# Reading a minibinder's interface with enoyl-ACP reductase

Our starting design is a 92-residue minibinder that lays its first strand alongside a strand of its target, a bacterial enoyl-(acyl carrier protein) reductase.

Target sequence: MIGHGEGGRIINVTSVHEHEPRVGAAPYCAAKGGLGQLTQVMALELAEHHITVNAVAPGEISTPMTGQEDTDPHTESRPGIPLGRPGDAREVAAVIAFLAGPDASYVTGASWSVDGGMLRMGPQAGSHLTSHDWRRP

Starting design: GLFDDPDAIIQSFFFDFKTDKVYVIRKRPVRPDDPDTDDSLYVGTLVLPDESPASIENAIRILEILGFKNPNVQLPDGRIITLKELKEKYLN

Folding the sequences together gives this model.
């Protein structure tokens, strides 16, 4: 830790839509895409202050509904996501914590997807969005 | 419109090693009626954890490092003021 007041970590929360557009979400996608580029510019500009700047791009993240605090989002099924389920907010928080910690001191200007593999589905997402058929040729 | 979509609001976390604290910064796209934001894409608002002199001094330092032209601060009671107003009110 720098004990004289220099340095830090900036984590910009973007979205998989930093990278992949969605019909009907032009303002959201434009904002997230711009933040992705801003992350890179900030990483360059703030490096002299010993500050790393990174984006975390979440995919589908499930949150418990009010009054459902014991619900485990890991039991939900999402066949169109390679890991088969939505993410948990704590899974995103863990990536943020790592990027904010001392072991990530050489990581700057990156955008890390926390999306269960969703961004890699590309052409695979077509006819297979509602089933696990894409796992088998 | 494009610039009024609430889904366009972005959350950033600044982990400040000087204070060993995390600051939440929200960003929204600039609007035509925002003051002095020429060429800026976003208006940044830092969420102030308390109104202690140290917290105010740190908020000013952080917002200046981040380089927003006319950033805002959200006070603990929820009011949003400009950095200029914060400096005028809390620094002599």
């Amino acid at each position: 830790m720098i004990g004289h007041g220099e340095g830090g970590r900036i984590i910009n929360v973007t979205s998989v839509h930093e990278h992949e557009p969605r019909v009907g979400a032009a303002p959201y996608c434009a904002a997230k895409g711009g933040l992705g580029q801003l992350t890179q510019v900030m990483a360059l500009e703030l490096a002299e202050h010993h500050i790393t700047v990174n984006a975390v791009a979440p995919g589908e993240i499930s949150t418990p509904m009010t009054g459902q605090e014991d619900t485990d989002p890991h039991t939900e099924s999402r066949p169109g996501i390679p890991l088969g389920r939505p993410g948990d907010a704590r899974e995103v928080a863990a990536v943020i914590a790592f990027l904010a910690g001392p072991d990530a001191s050489y990581v700057t200007g990156a955008s890390w997807s926390v999306d269960g593999g969703m961004l890699r589905m590309g052409p695979q997402a077509g006819s297979h969005l509602t089933s696990h058929d894409w796992r088998r040729p | 419109g494009l610039f009024d979509d609430p889904d366009a609001i972005i959350q950033s976390f600044f982990f400040d090693f000087k204070t060993d604290k995390v600051y939440v910064i929200r960003k929204r796209p600039v609007r035509p009626d925002d003051p002095d934001t020429d060429d800026s894409l976003y208006v940044g608002t830092l969420v102030l954890p308390d109104e202690s002199p140290a917290s105010i001094e740190n908020a000013i330092r952080i917002l200046e490092i981040l380089g927003f032209k006319n950033p805002n601060v959200q006070l603990p009671d929820g009011r949003i003021i400009t950095l200029k107003e914060l400096k005028e009110k809390y620094l002599n």

Every structure and binding outcome here is a computational estimate, and none has been measured.

Binder residues Q11, F13, F15 and F17 form backbone hydrogen bonds with target V13, I11, R9 and G7, respectively. Binder loops, two further strands and a helix add contacts around this pairing. Each variant alters the best binder so far, which we call the template.

## 1. Position 65

Q: Binder I65, in the first helix, only grazes target L46 and I51. What's the likely effect of I to L at position 65?

A: Likely a gain in binding. Leucine settles against target H49 and I51, perhaps because its branching suits this surface better. The substitution enters the template.

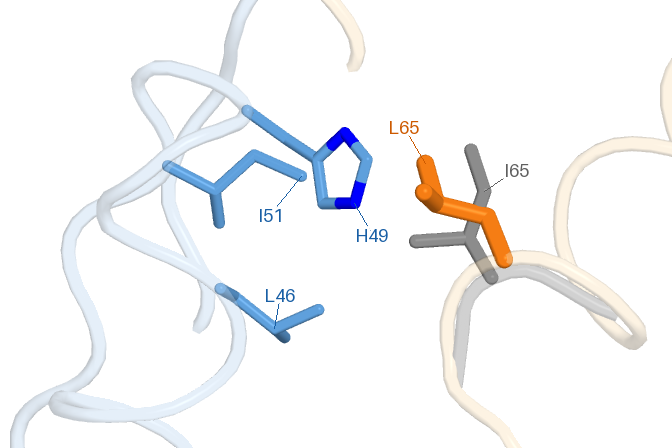
I to L at position 65 near target L46, H49 and I51, with the old side chain gray, the new orange and target residues blue. In every panel, a dashed line is a polar contact in that particular model; a bond that most other predictions lack is treated as absent in the text.

## 2. Positions 14, 18 and 66

Q: Strand residue F14 contacts target I10 and I51, loop residue K18 brushes target G5 and G7, and helix residue L66 meets target I10 and L46. Does combining F to L at position 14, K to Y at 18 and L to V at 66 improve binding, or is it a liability?

A: It's a predicted liability. The binder shifts: L14 keeps only target I10, Y18 reaches target H4 and E6, and V66 moves to target M42. The two smaller side chains may cover the hydrophobic surface less well.

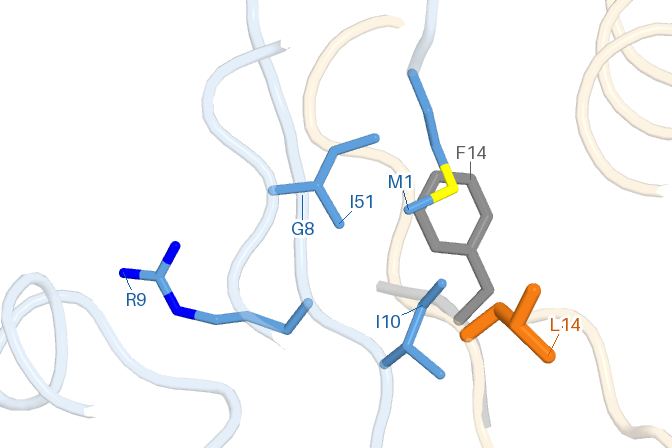
F to L at position 14, near target I10 and I51.

## 3. Positions 15, 58 and 87

Q: Strand residue F15 nestles among target R9, I11, I96 and A100, while the binder's helical N58 and K87 have no stable contacts. With F to R at position 15, N to D at 58 and K to E at 87, would the binder lose grip?

A: Yes, its predicted grip loosens greatly, and it cannot be placed reliably. A charge in F15's largely hydrophobic site is a plausible cause, though all three substitutions could contribute.

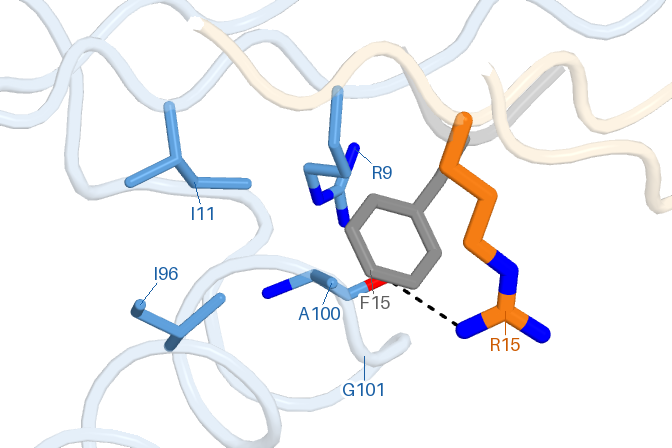
F to R at position 15, near target I11, I96 and A100.

## 4. Positions 2, 15 and 17

Q: In the binder's loops, L2 touches target P27 and F17 lies along target E6 through R9; F15 sits as before. What's the likely effect of L to F at position 2, F to W at 15 and F to H at 17?

A: Likely a large loss in binding. F2 finds no lasting partner, W15 packs against only target A100, and H17 against only target G7 and G8. Both backbone pairings survive, suggesting that side-chain fit matters too.

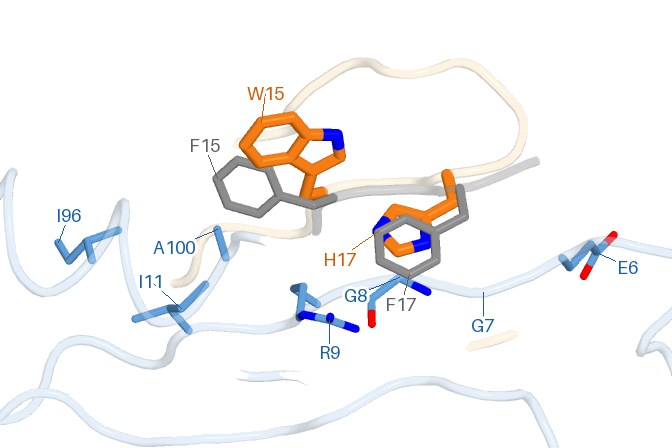
F to W at position 15 and F to H at 17, near target G7, R9 and A100.

## 5. Position 17

Q: Binder F17 lines target E6 through R9. Does F to Y at position 17 help binding or hurt it?

A: Neither; it's predicted to be neutral. Tyrosine keeps most contacts and hydrogen-bonds to target A100's backbone, which may merely repay the cost of taking its hydroxyl out of water. F17 stays.

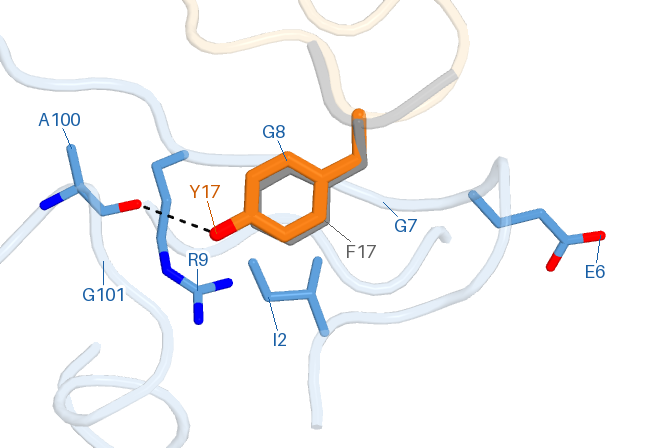
F to Y at position 17, near target G7, R9 and A100.

## 6. Positions 11, 64 and 66

Q: Binder Q11 pairs with target V13, binder E64 has no regular partner, and binder L66 touches target I10 and L46. Would Q to H at position 11, E to K at 64 and L to F at 66 loosen the grip?

A: No, the modelled grip tightens, and all three carry forward. H11 keeps the pairing, K64 stays free, and F66 contacts target I10 and M42, although L65 leaves target I51. The ring may fill space better, but its contribution isn't isolated.

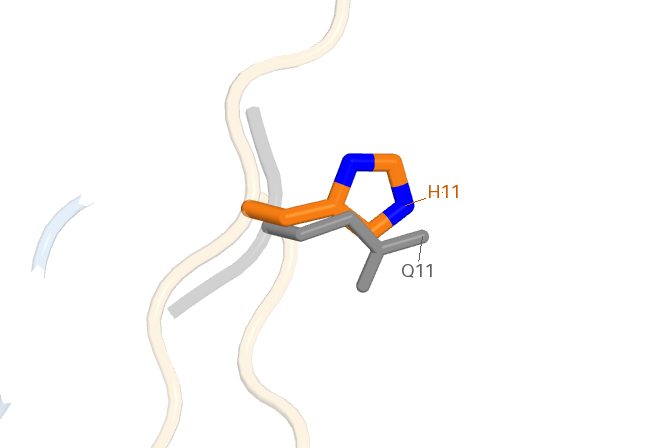
Q to H at position 11, with no target residue close enough to show.

## 7. Positions 13 and 17

Q: Strand residue F13 rests on target V13, and binder F17 on target G7 through R9. What should we expect from F to V at position 13 with F to R at 17?

A: A large predicted loss. The binder shifts, V13 retains only its backbone pairing, and R17 loses its bond to target G7 while sitting near target R9. Lost packing and charge repulsion may both contribute.

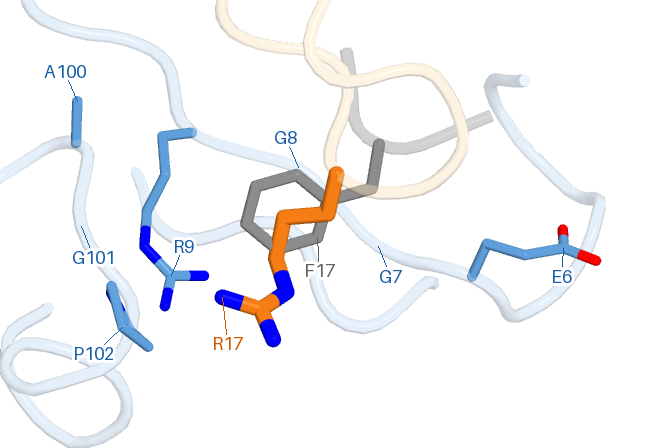
F to R at position 17, near target G7, G8 and R9.

## 8. Positions 27 and 42

Q: On the binder's second and third strands, K27 hydrogen-bonds to target N12, while Y42 bonds to the backbone of target A31 and L35 and touches target L38. Does K to I at position 27 with Y to W at 42 improve binding, or is it a liability?

A: It improves predicted binding, and both join the template. Both new side chains meet target L38, and W42 also covers target G34. The binder shifts, pairing its I9 backbone with target S15. This helical face seems to suit nonpolar packing, with glycine leaving room for a broad ring.

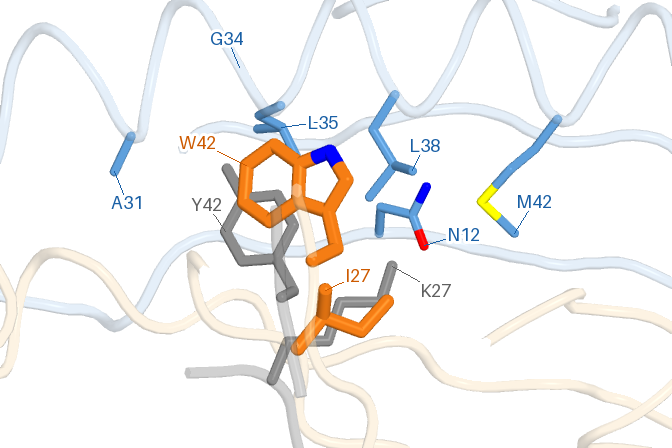
K to I at position 27 and Y to W at 42, near target N12, G34 and L38.

## 9. Position 11

Q: Binder H11 holds target V13 through its backbone. Would H to F at position 11 cost any grip?

A: No, the predicted grip stays about the same. Phenylalanine adds contact with target S15, but this position probably works mainly through its backbone. H11 remains.

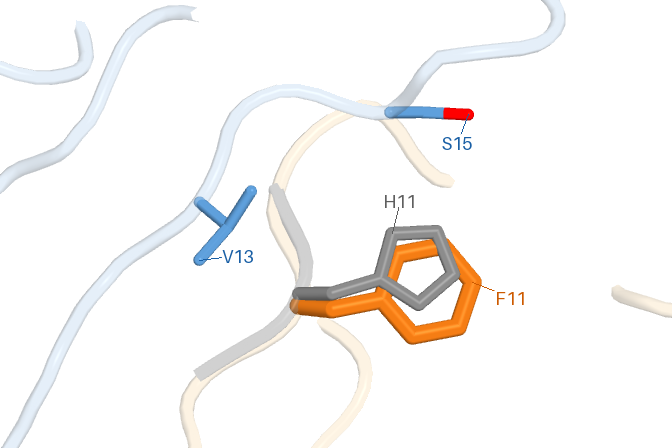
H to F at position 11, near target V13 and S15.

## 10. Position 14

Q: Binder F14 covers target I10 and I51. What's the likely effect of F to D at position 14?

A: Likely a severe loss in binding, with no dependable bound arrangement. Short, charged aspartate presumably cannot replace a ring against two isoleucines.

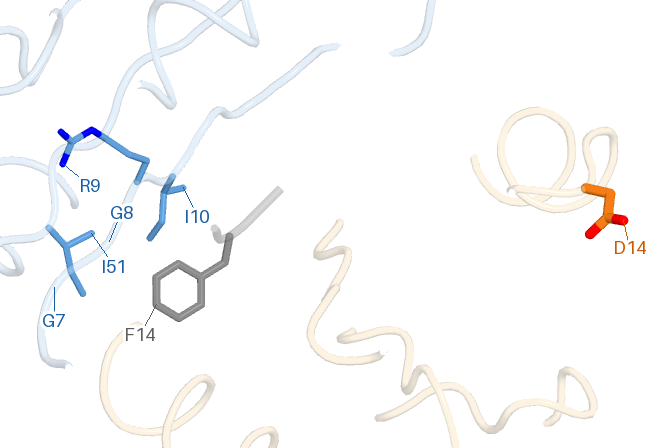
F to D at position 14, overlaid on the template's pose near target I10 and I51.

## 11. Positions 7, 10 and 13

Q: Binder loop residue D7 now lacks a steady partner, binder I10 touches target N12 and L35, and F13 touches target V13. Do D to K at position 7, I to R at 10 and F to S at 13 help or hurt?

A: They hurt predicted binding badly. K7 touches target E18 and R10 forms a salt bridge with it, but S13 keeps only its backbone pairing and I9 releases target S15. The new attraction apparently cannot offset the lost contacts.

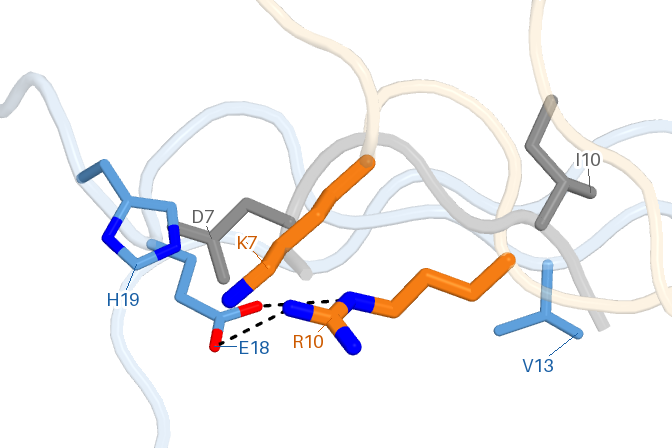
D to K at position 7 and I to R at 10 near target E18, with the template overlaid on the new pose.

## 12. Positions 9, 18 and 65

Q: Binder I9 bonds to target S15, K18 skims target G5 and G7, and L65 contacts target L46 and H49. With I to S at position 9, K to H at 18 and L to Y at 65, would the binder lose grip?

A: Yes, its computed grip loosens sharply. H18 and Y65 hydrogen-bond to target E6 and E45, respectively, but the binder shifts and loses contacts at positions 9, 15, 27 and 42. Accommodating the bulkier tyrosine may be partly responsible.

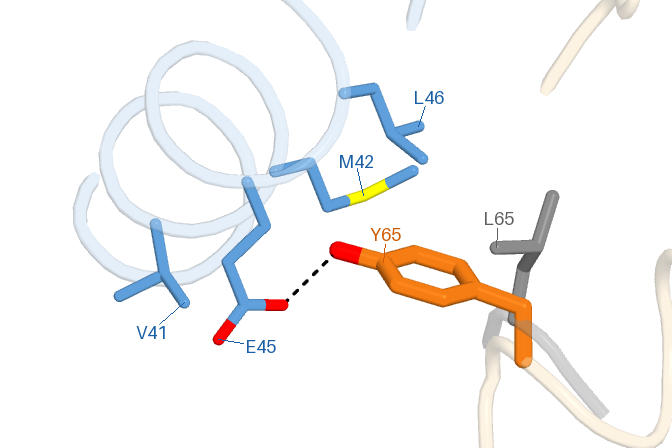
L to Y at position 65 near target M42, E45 and L46, with the template overlaid on the new pose.

## 13. Positions 12 and 14

Q: Binder S12 hydrogen-bonds to target N12, and F14 lies against target I10 and I51. What's the likely effect of S to A at position 12 with F to H at 14?

A: Likely a large loss. A12 touches target N12 without that bond, H14 misses target I51, and I9 unpairs from target S15. Either substitution could be costly.

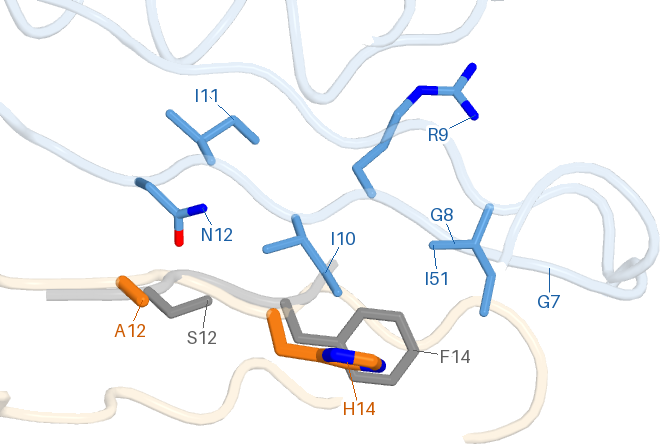
S to A at position 12 and F to H at 14, near target I10, N12 and I51.

## 14. Positions 11 and 15

Q: Binder H11 pairs with target V13, and F15 contacts target R9, I11, I96 and A100. Is H to Q at position 11 with F to R at 15 an improvement or a liability?

A: A predicted liability. Both backbone pairings persist and R15 hydrogen-bonds to target A100's backbone, but the ring's packing disappears and W42 leaves target L38. That lost packing probably outweighs the new bond.

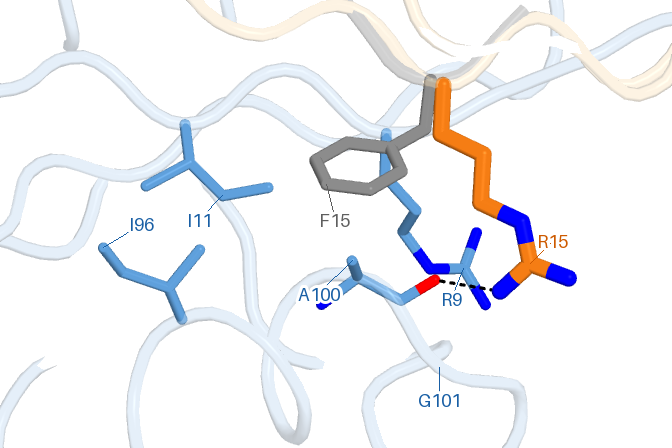
F to R at position 15, near target R9, I96 and A100.

## 15. Position 2

Q: Binder L2 leans on target P27. Would L to F at position 2 loosen the grip?

A: No, the expected grip hardly changes. F2 touches target A31 instead, seemingly an even trade. The template keeps L2.

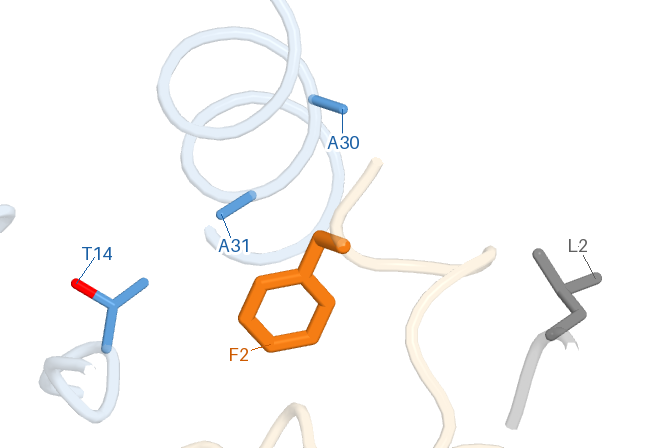
L to F at position 2 near target A30 and A31, with the template overlaid on the new pose.

## 16. Positions 6 and 14

Q: Binder loop residue P6 makes no consistent contact, while F14 meets target I10 and I51. What's the likely effect of P to D at position 6 with F to E at 14?

A: Likely a steep loss, with no reliable placement. Glutamate probably suits the isoleucines as poorly as aspartate, though removing proline may also matter.

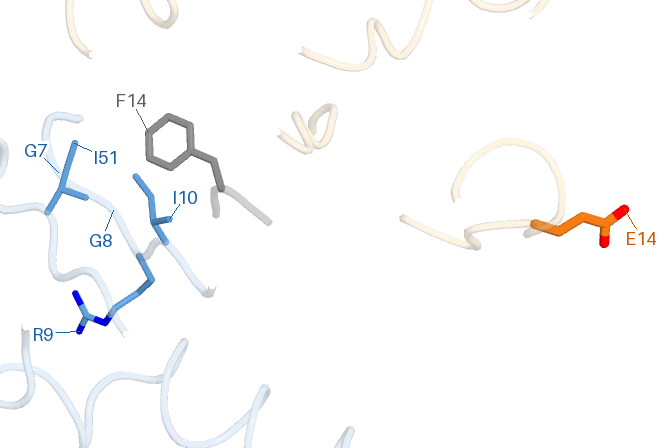
F to E at position 14, overlaid on the template's pose near target I10 and I51.

## 17. Positions 6, 14 and 15

Q: Binder P6 is unengaged, while F14 and F15 cover target I10 and I11, among others. Do P to D at position 6, F to R at 14 and F to L at 15 improve binding or impair it?

A: They greatly impair predicted binding, leaving the binder's placement uncertain. Positive charge may also be unsuitable at position 14, but we cannot separate the three effects.

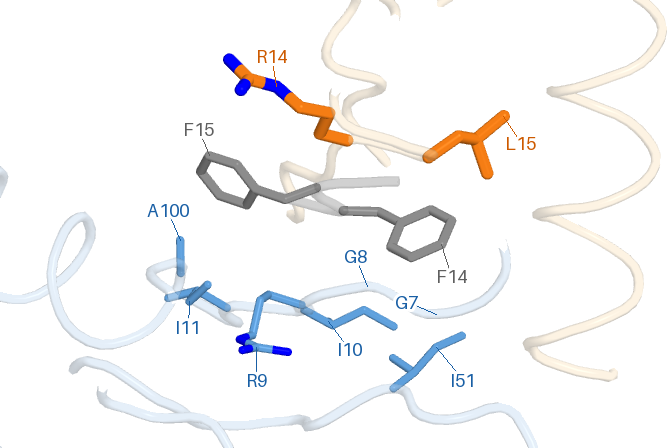
F to R at position 14 and F to L at 15, overlaid on the template's pose near target I10, I11 and I51.

## What this target wants

The best design is variant 8, which carries L65, H11, K64, F66, I27 and W42. Its interface is confidently modelled, and its predicted binding is far better than the starting design's.

Final design: GLFDDPDAIIHSFFFDFKTDKVYVIRIRPVRPDDPDTDDSLWVGTLVLPDESPASIENAIRILKLFGFKNPNVQLPDGRIITLKELKEKYLN

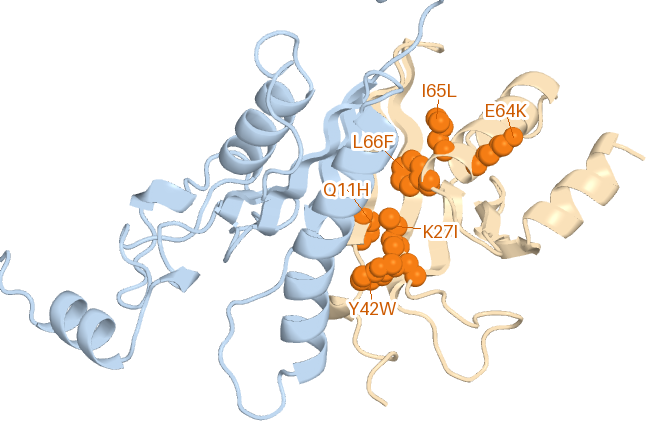
The final complex, with the target pale blue, the binder pale orange and side chains that differ from the start as orange spheres.

The predictions favor backbone pairing from binder positions 9 to 17 along target S15 to G7, supported by hydrophobic side chains. Phenylalanine at binder position 14 has the clearest evidence; support for its I10, S12, F13, F15 and F17 comes from combined substitutions. Around that strand, they favor nonpolar packing: binder I27 and W42 together on target L38, L65 near target L46 and H49, and possibly F66 on target I10 and M42.

Binder positions 2 and 11 tolerate phenylalanine, and 17 tolerates tyrosine. The predictions argue against charges at 10, 14, 15 and 17, against shrinking the rings at 13 to 15, and against giving up hydrophobic packing for an isolated hydrogen bond or salt bridge.